User: How can a small binder cover a greasy patch while also satisfying the exposed backbone and charged groups beside it? That is the problem at this site on a nitroreductase family deazaflavin-dependent oxidoreductase from a Chloroflexota bacterium.

The target is: MTSDYAEFTRMLMDDIRSHGAVTTGPMAGRPLMILTTTGARTGQERTAIVTYTRDADRYVIAASKSGAPTNPAWYYNLQANPEVTVELGGEKLRAHARVTSGAERDRLWKQHAEERPEFREYPKMTDRVIPMILLERID

The starting 68-residue minibinder is: MSDKEKIRELFKENFPEYPGLIAEAVAKNAGPIKSKIDILQVAFLVMVLFQEDEDAEKFLEVLKDAYQ

Predicted structure:
């Protein structure tokens, strides 16, 4: 597709690895992680850059797609293979991804939307219940 | 037309399956477009907001065409 886009995103990913955030552009300072999953159909590593919050010593991510009607590919991938890699703030760790449900999901959503208020608008845009994922370090 | 308005309309035109409020979110977070690096930043913004490389790459091509 575009080699300059791939190079540009690599630079921003290096920023996240080094500083725990991108340092330029409209997303500067936003809490971002690099999430690596295994492609459910291909077995190939797939990376995504995802906004996160914390729940004690665990990380919380939302399969929100800003309120789009479908889940992101990484959501499907981590259900098929729940051991994932997380990179942020100078750390690289293995985690077990667990899709939450019921009251646990609702608590994590509420907490996430309190820290990231832009998330409050997303459920208004879709009928799907946005999945909330806990990432627990295993290494 | 302003860069934000142009970006909003380009997004709506090329991603009609998404609610219009999403186009507003993309436009709201977009900065002025003064160079190629700025369109790459908008594509990155789309990748973060939509959590998919494919949407970001598609919109990057749209922006390249619109800004030459």
């Amino acid at each position: 597709m575009t080699s300059d886009y791939a190079e540009f995103t690599r630079m921003l990913m290096d920023d996240i690895r080094s500083h725990g955030a991108v340092t330029t552009g409209p997303m500067a300072g936003r809490p971002l992680m690099i999430l690596t999953t295994t492609g459910a159909r291909t077995g190939q590593e797939r990376t995504a850059i995802v906004t996160y919050t914390r729940d004690a010593d665990r990380y919380v991510i939302a399969a929100s797609k800003s309120g789009a009607p479908t889940n992101p590919a990484w959501y499907y991938n981590l259900q098929a293979n729940p051991e994932v890699t997380v990179e942020l703030g100078g750390e690289k760790l293995r985690a077990h991804a667990r899709v939450t449900s019921g009251a646990e999901r609702d608590r994590l959503w509420k907490q996430h939307a309190e820290e990231r208020p832009e998330f409050r608008e997303y459920p208004k845009m879709t009928d799907r219940v946005i999945p909330m994922i806990l990432l627990e370090r295993i290494d | 037309m302003s860069d934000k308005e142009k970006i909003r309309e380009l997004f709506k035109e090329n991603f009609p399956e998404y609610p219009g409020l999403i186009a507003e979110a993309v436009a709201k977070n977009a900065g002025p477009i003064k160079s190629k690096i700025d369109i790459l930043q908008v594509a990155f913004l789309v990748m973060v907001l939509f959590q998919e490389d494919e949407d970001a790459e598609k919109f990057l091509e749209v922006l390249k065409d619109a800004y030459q």

Advisor: It has to match the shape of the nonpolar surface and offer partners to polar groups that lose their water. Every structure and binding effect discussed here is computed, not measured.

User: What does the binder mutation Leu60Tyr do?

Advisor: It is predicted to strengthen binding and gives us the incumbent, the best design so far, on which the next step builds. In helix 4, leucine rests against target Tyr5. Tyrosine keeps that contact and also touches and hydrogen-bonds to target Asp4, so its greater reach may help.

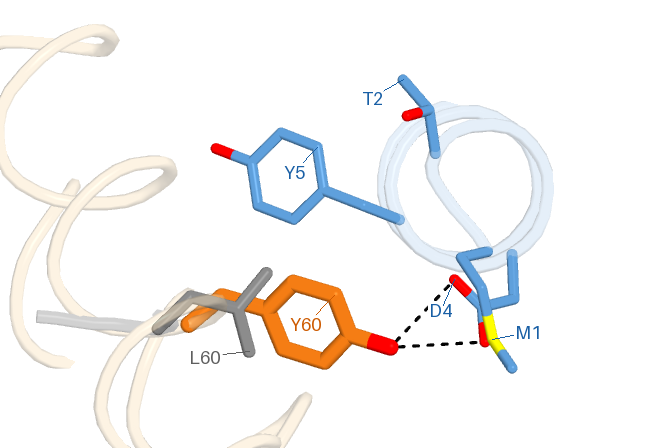
Leu60Tyr is shown with the old side chain in gray, the new one in orange and target residues, including Asp4 and Tyr5, in blue. Here and below, any dashes link polar atoms that lie close in one sampled model; the text follows the consensus of the predictions, so the two can differ.

User: And Gln51Asn with Glu57Asp?

Advisor: Predicted binding is reduced, so the incumbent stays. From a binder loop, Gln51 hydrogen-bonds to the target backbone at Ala62 and Lys65. The shorter asparagine keeps Ala62 but trades Lys65 for target Thr51. In helix 4, Asp57 still touches target Tyr5 but loses a backbone hydrogen bond to it. Either shortening could be responsible.

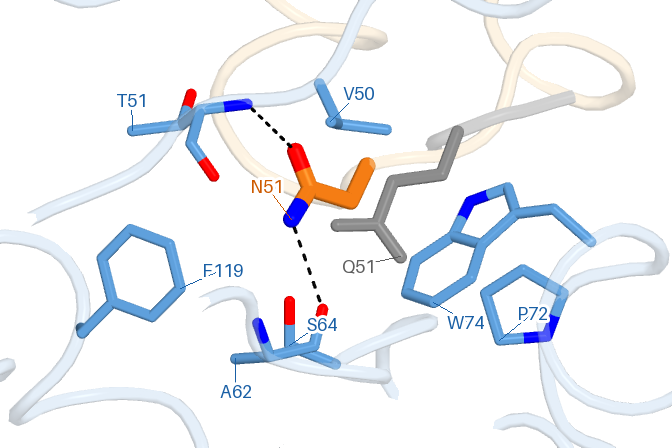
Gln51Asn is shown with target Val50, Thr51, Ala62 and Trp74.

User: What about Ile22Thr and Phe50Thr?

Advisor: The pair is predicted to be advantageous and is carried forward. In helix 2, Ile22 leans on target Ala68, whereas threonine hydrogen-bonds to target Ser66, including its backbone. In helix 3, Thr50 gives up most of phenylalanine's contact with target Lys65. A small hydroxyl-bearing residue plausibly suits this polar loop, though neither mutation is tested alone.

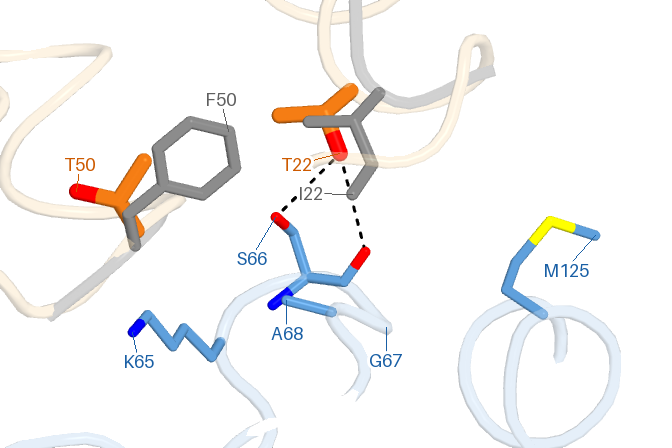
Ile22Thr and Phe50Thr appear beside target Lys65, Ser66 and Ala68.

User: How does Glu52Thr fare?

Advisor: It is predicted to weaken binding greatly and is dropped. The binder's loop residue Glu52 lies against target Lys65 and Pro72, forms a salt bridge with that lysine and hydrogen-bonds to the backbone of target Ala73. Threonine only grazes Lys65, and seems to lack both the reach and the charge for this role.

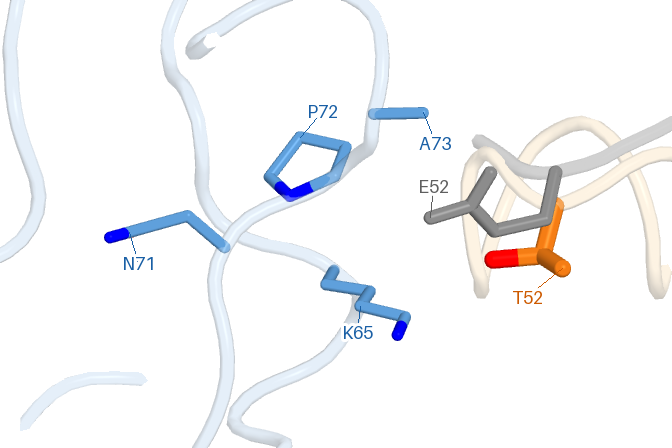
Glu52Thr is shown with target Lys65, Pro72 and Ala73.

User: What happens with Leu40Phe?

Advisor: Predicted binding is essentially unchanged, and leucine stays. From helix 3 it already covers target Tyr5 and Phe8. The ring extends to target Thr9 and Leu12, but neighboring contacts shift, and the wider coverage brings no clear benefit.

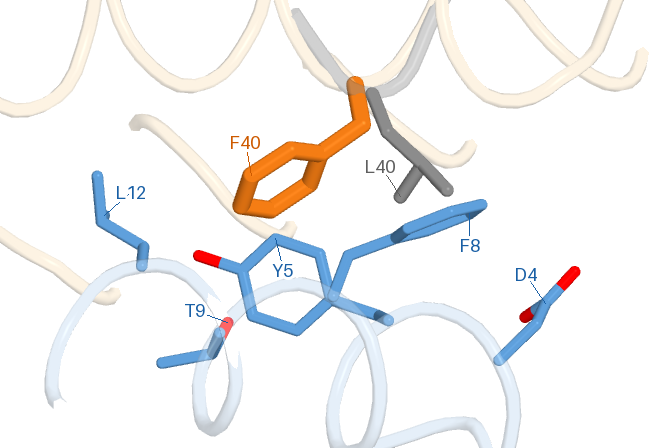
Leu40Phe appears with target Tyr5, Phe8, Thr9 and Leu12.

User: And Thr22Asn with Leu49Gln?

Advisor: This step is predicted to be damaging, so neither is kept. Asn22 preserves the hydrogen bonds to target Ser66, as does the backbone of binder residue 49. Glutamine, however, loses leucine's contact with target Met27. That lost nonpolar packing may be the cost, although it is not isolated.

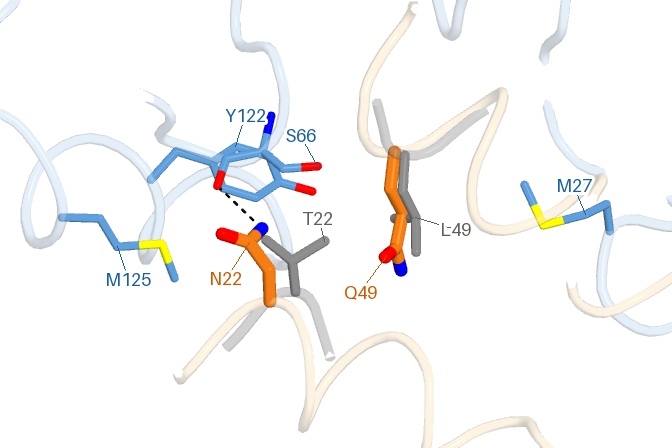
Leu49Gln and Thr22Asn are shown with target Met27 and Ser66.

User: What does Thr50Asp do?

Advisor: It reduces predicted binding, and threonine remains. Aspartate makes more contact with target Lys65 but forms no salt bridge, while binder Pro19, Leu21 and Thr22 lose interactions. Perhaps the carboxylate sheds water without finding a well-placed partner.

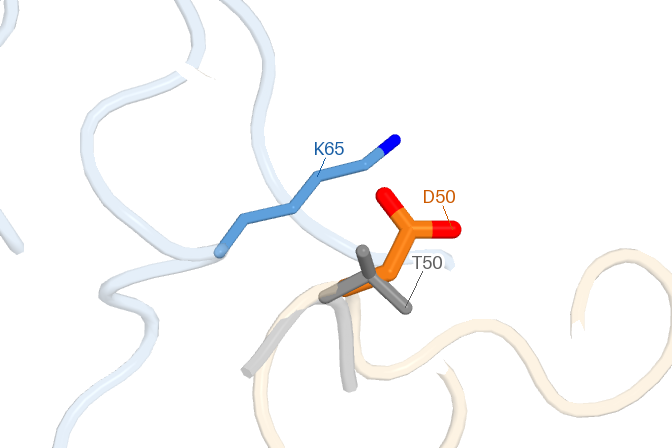
Thr50Asp is drawn beside target Lys65.

User: How about Lys36Arg and Glu57Trp?

Advisor: They are predicted to be tolerated, with no gain to displace the incumbent. Arginine in helix 3 preserves lysine's salt bridge to target Asp4. Trp57 still lies against target Tyr5 and bonds to it through the binder backbone, which needs no acidic side chain.

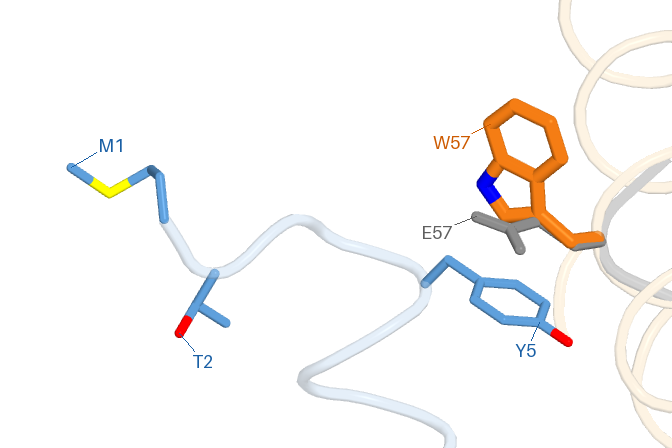
Glu57Trp is shown with target Met1, Thr2 and Tyr5.

User: What about Asp53Pro?

Advisor: Predicted binding improves, and proline joins the incumbent. Aspartate hydrogen-bonds to target Tyr5, while proline merely brushes target Tyr5, Thr47 and Ala48. Contacts elsewhere are both gained and lost, so they do not explain the result. Proline may steady the start of helix 4 by restricting the backbone.

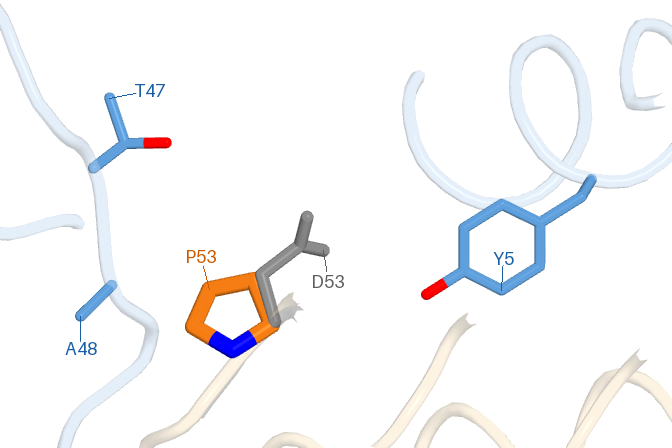
Asp53Pro appears with target Tyr5, Thr47 and Ala48.

User: And Glu17Arg with Glu52Met?

Advisor: Predicted binding falls sharply, so both are discarded. The binder's loop residue Glu17 only skims target Pro69, and arginine finds no lasting partner. Met52 still touches target Lys65 but loses the salt bridge and the hydrogen bond to target Ala73. That is the likelier cause, suggesting that length cannot replace the carboxylate.

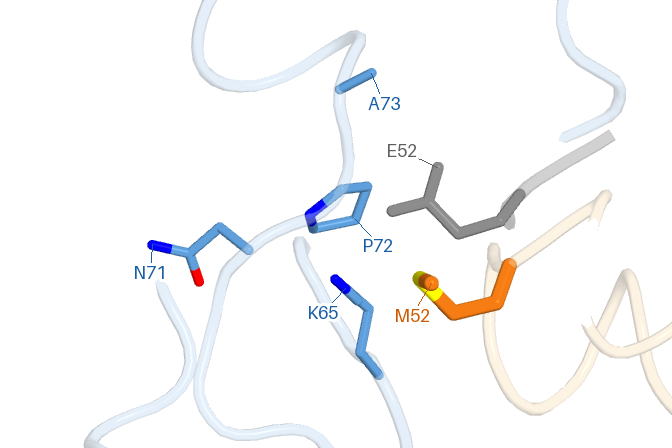
Glu52Met is shown with target Lys65, Pro72 and Ala73.

User: What do Leu21Lys and Leu45Ile do?

Advisor: Together they are predicted to strengthen binding, and both enter the incumbent. In helix 2, Lys21 keeps leucine's contact with target Met125 and adds a salt bridge to target Glu121, as suits a hydrocarbon chain with a charged tip. In helix 3, Ile45 retains target Met27 and also reaches Pro26. Either could supply the gain.

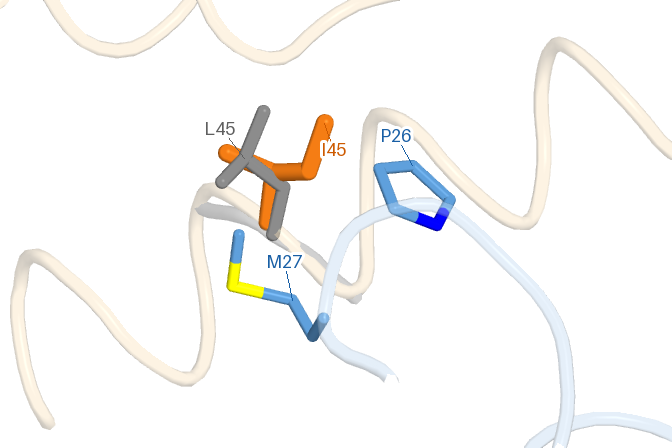
Leu45Ile is drawn with target Pro26 and Met27.

User: How do Leu40Gly and Glu52Lys fare?

Advisor: The step is predicted to be severely damaging and is rejected. Glycine gives up nearly all of leucine's packing against target Tyr5 and Phe8. Lys52 puts a positive charge beside target Lys65, replacing the salt bridge with likely repulsion. Both mutations may contribute.

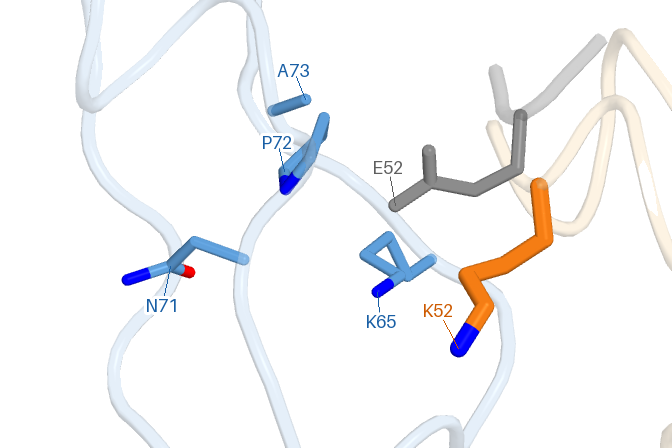
Glu52Lys appears beside target Lys65, Pro72 and Ala73.

User: What about Glu17Ser with Gln51Asn?

Advisor: Predicted binding is reduced, and the incumbent holds. Ser17 stays at the fringe of target Pro69. Asn51 hydrogen-bonds to target Ile49 and Trp74 but abandons glutamine's bonds to the target backbone at Ala62, Ser64 and Lys65. Both steps containing Asn51 fare worse, which suggests that glutamine's reach matters, though each includes another mutation.

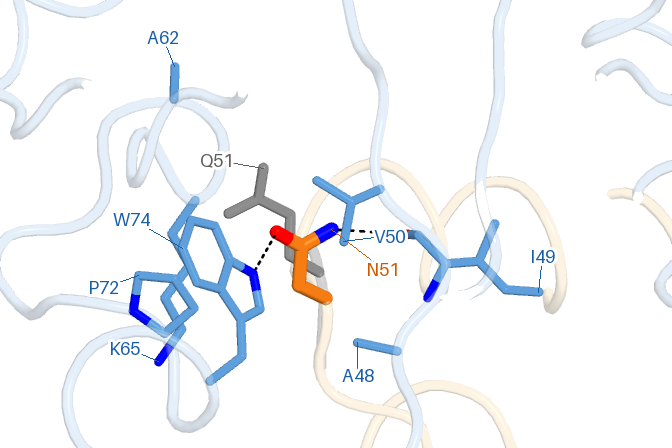
Gln51Asn is shown with target Ile49, Ala62, Lys65 and Trp74.

User: And Tyr18Val?

Advisor: It is predicted to weaken binding, so tyrosine is retained. Its ring extends from a binder loop onto target Lys65 and Ala68. Valine is apparently too short to hold any contact, and binder Thr22 also loosens from target Ser66.

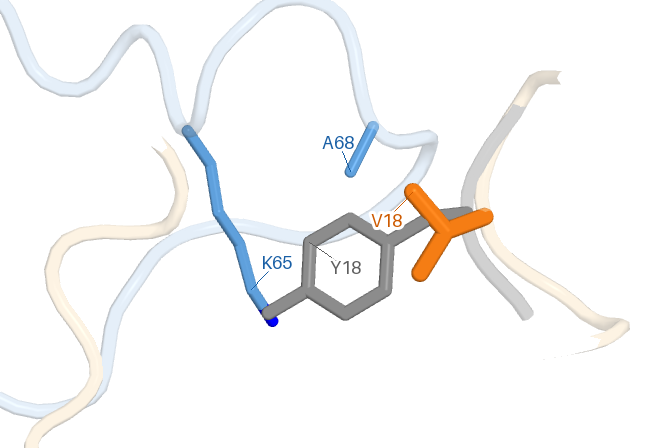
Tyr18Val is drawn with target Lys65 and Ala68.

User: What happens with Ile37Val and Glu57Arg?

Advisor: Predicted binding stays about level, and neither is adopted. Valine in helix 3 keeps little of isoleucine's contact with target Phe8. Arg57 preserves the packing and backbone hydrogen bond with target Tyr5 despite the reversed charge, again suggesting a permissive position.

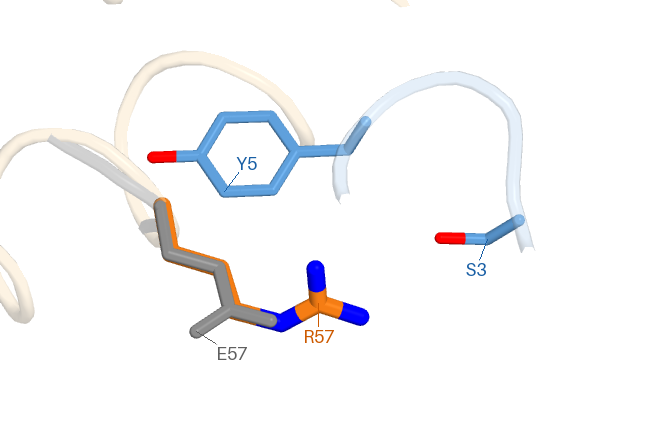
Glu57Arg appears with target Ser3 and Tyr5.

User: How about Ile45Val?

Advisor: The mutation is predicted to be neutral, so isoleucine stays. Both branched side chains meet target Pro26 and Met27, and the extra carbon seems dispensable.

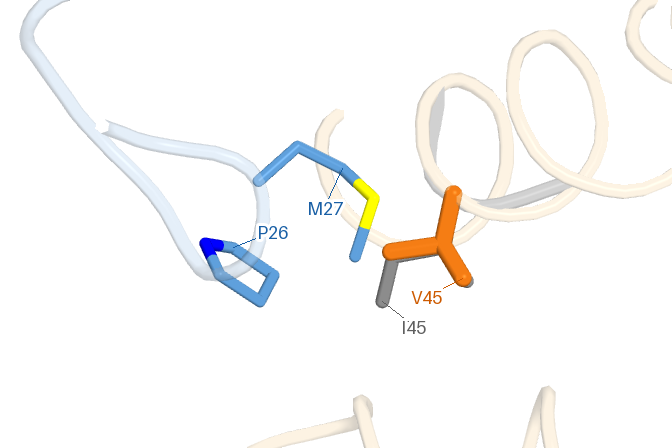
Ile45Val is shown beside target Pro26 and Met27.

User: What does Tyr60Phe do?

Advisor: It leaves predicted binding about the same, and the incumbent keeps tyrosine. Both rings rest on target Tyr5, and this incumbent already lacks Tyr60's hydrogen bond to target Asp4. The earlier gain over leucine may therefore owe more to the ring than to the hydroxyl.

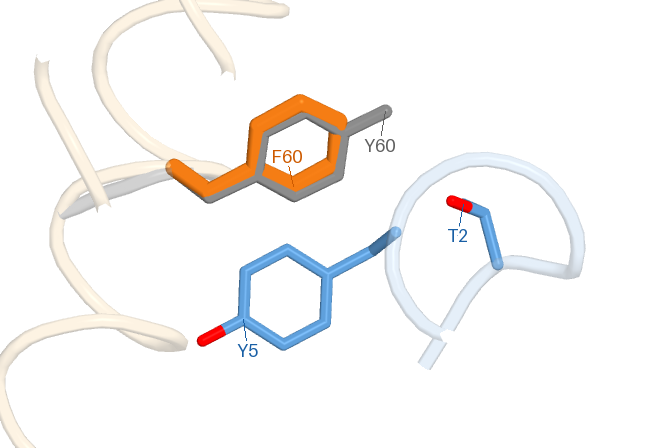
Tyr60Phe is drawn with target Thr2 and Tyr5.

User: And Leu40Phe on the present incumbent?

Advisor: It is again predicted to be tolerated without benefit and is not kept. Phenylalanine adds target Thr9 and Leu12 to leucine's contacts, while binder Gln41 loses touch with target Phe8, as before. The effects may cancel.

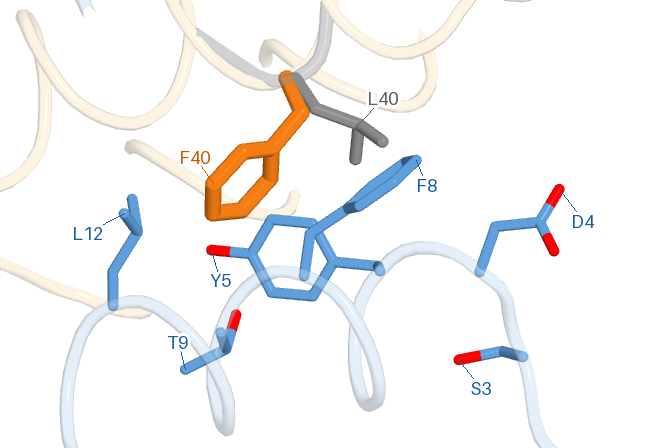
Leu40Phe is shown among target Tyr5, Phe8, Thr9 and Leu12.

User: What about Tyr18Gln with Thr50Trp?

Advisor: The pair is predicted to weaken binding and is set aside. Gln18 leaves target Lys65 and Ala68 and only grazes Pro69. Trp50 covers the vacated residues, reaching further than threonine, yet apparently does not compensate. Losing the Tyr18 ring is a plausible cause, given Tyr18Val, but tryptophan's bulk could also hurt.

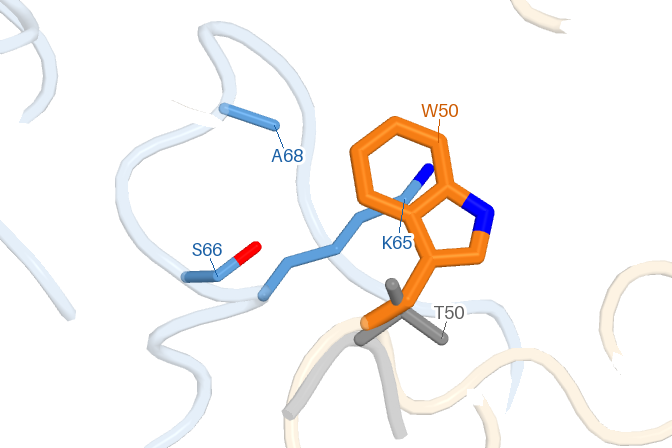
Thr50Trp appears with target Lys65, Ser66 and Ala68.

User: Which design ranks highest overall?

Advisor: The incumbent carrying Leu21Lys, Ile22Thr, Leu45Ile, Phe50Thr, Asp53Pro and Leu60Tyr. Its predicted binding is far better than the start's, and its interface is modelled with confidence.

Its sequence is: MSDKEKIRELFKENFPEYPGKTAEAVAKNAGPIKSKIDILQVAFIVMVLTQEPEDAEKFYEVLKDAYQ

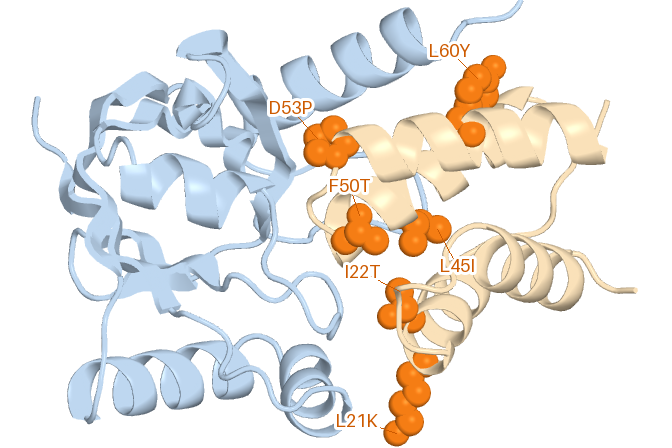
The whole complex shows the target in pale blue and the binder in pale orange, with side chains that differ from the start as orange spheres.

User: What does this target want from a binder?

Advisor: The predictions favor a nonpolar helix face beside a precisely placed polar loop. Binder Leu40, Phe44, Ile45, Met47 and Val48 cover the patch around target Phe8, Met27 and Ile49, although only positions 40 and 45 are varied here. In the binder loop, they favor Gln51 for reaching the target backbone and, most clearly, Glu52 for pairing with target Lys65.

Around that core, they favor binder Tyr18 against target Lys65 and Ala68, an aromatic residue at 60 against target Tyr5, and proline at 53. Paired mutations also support binder Lys21 near target Glu121, and threonines at 22 and 50 near target Ser66. Binder position 57 accepts varied side chains, and extra bulk at 40 adds nothing evident.

In the binder, the predictions argue against neutralizing or reversing the charge of Glu52, removing the Tyr18 ring and placing aspartate at 50. With less certainty, they also disfavor shortening Gln51, making Leu49 polar and cutting Leu40 back to glycine.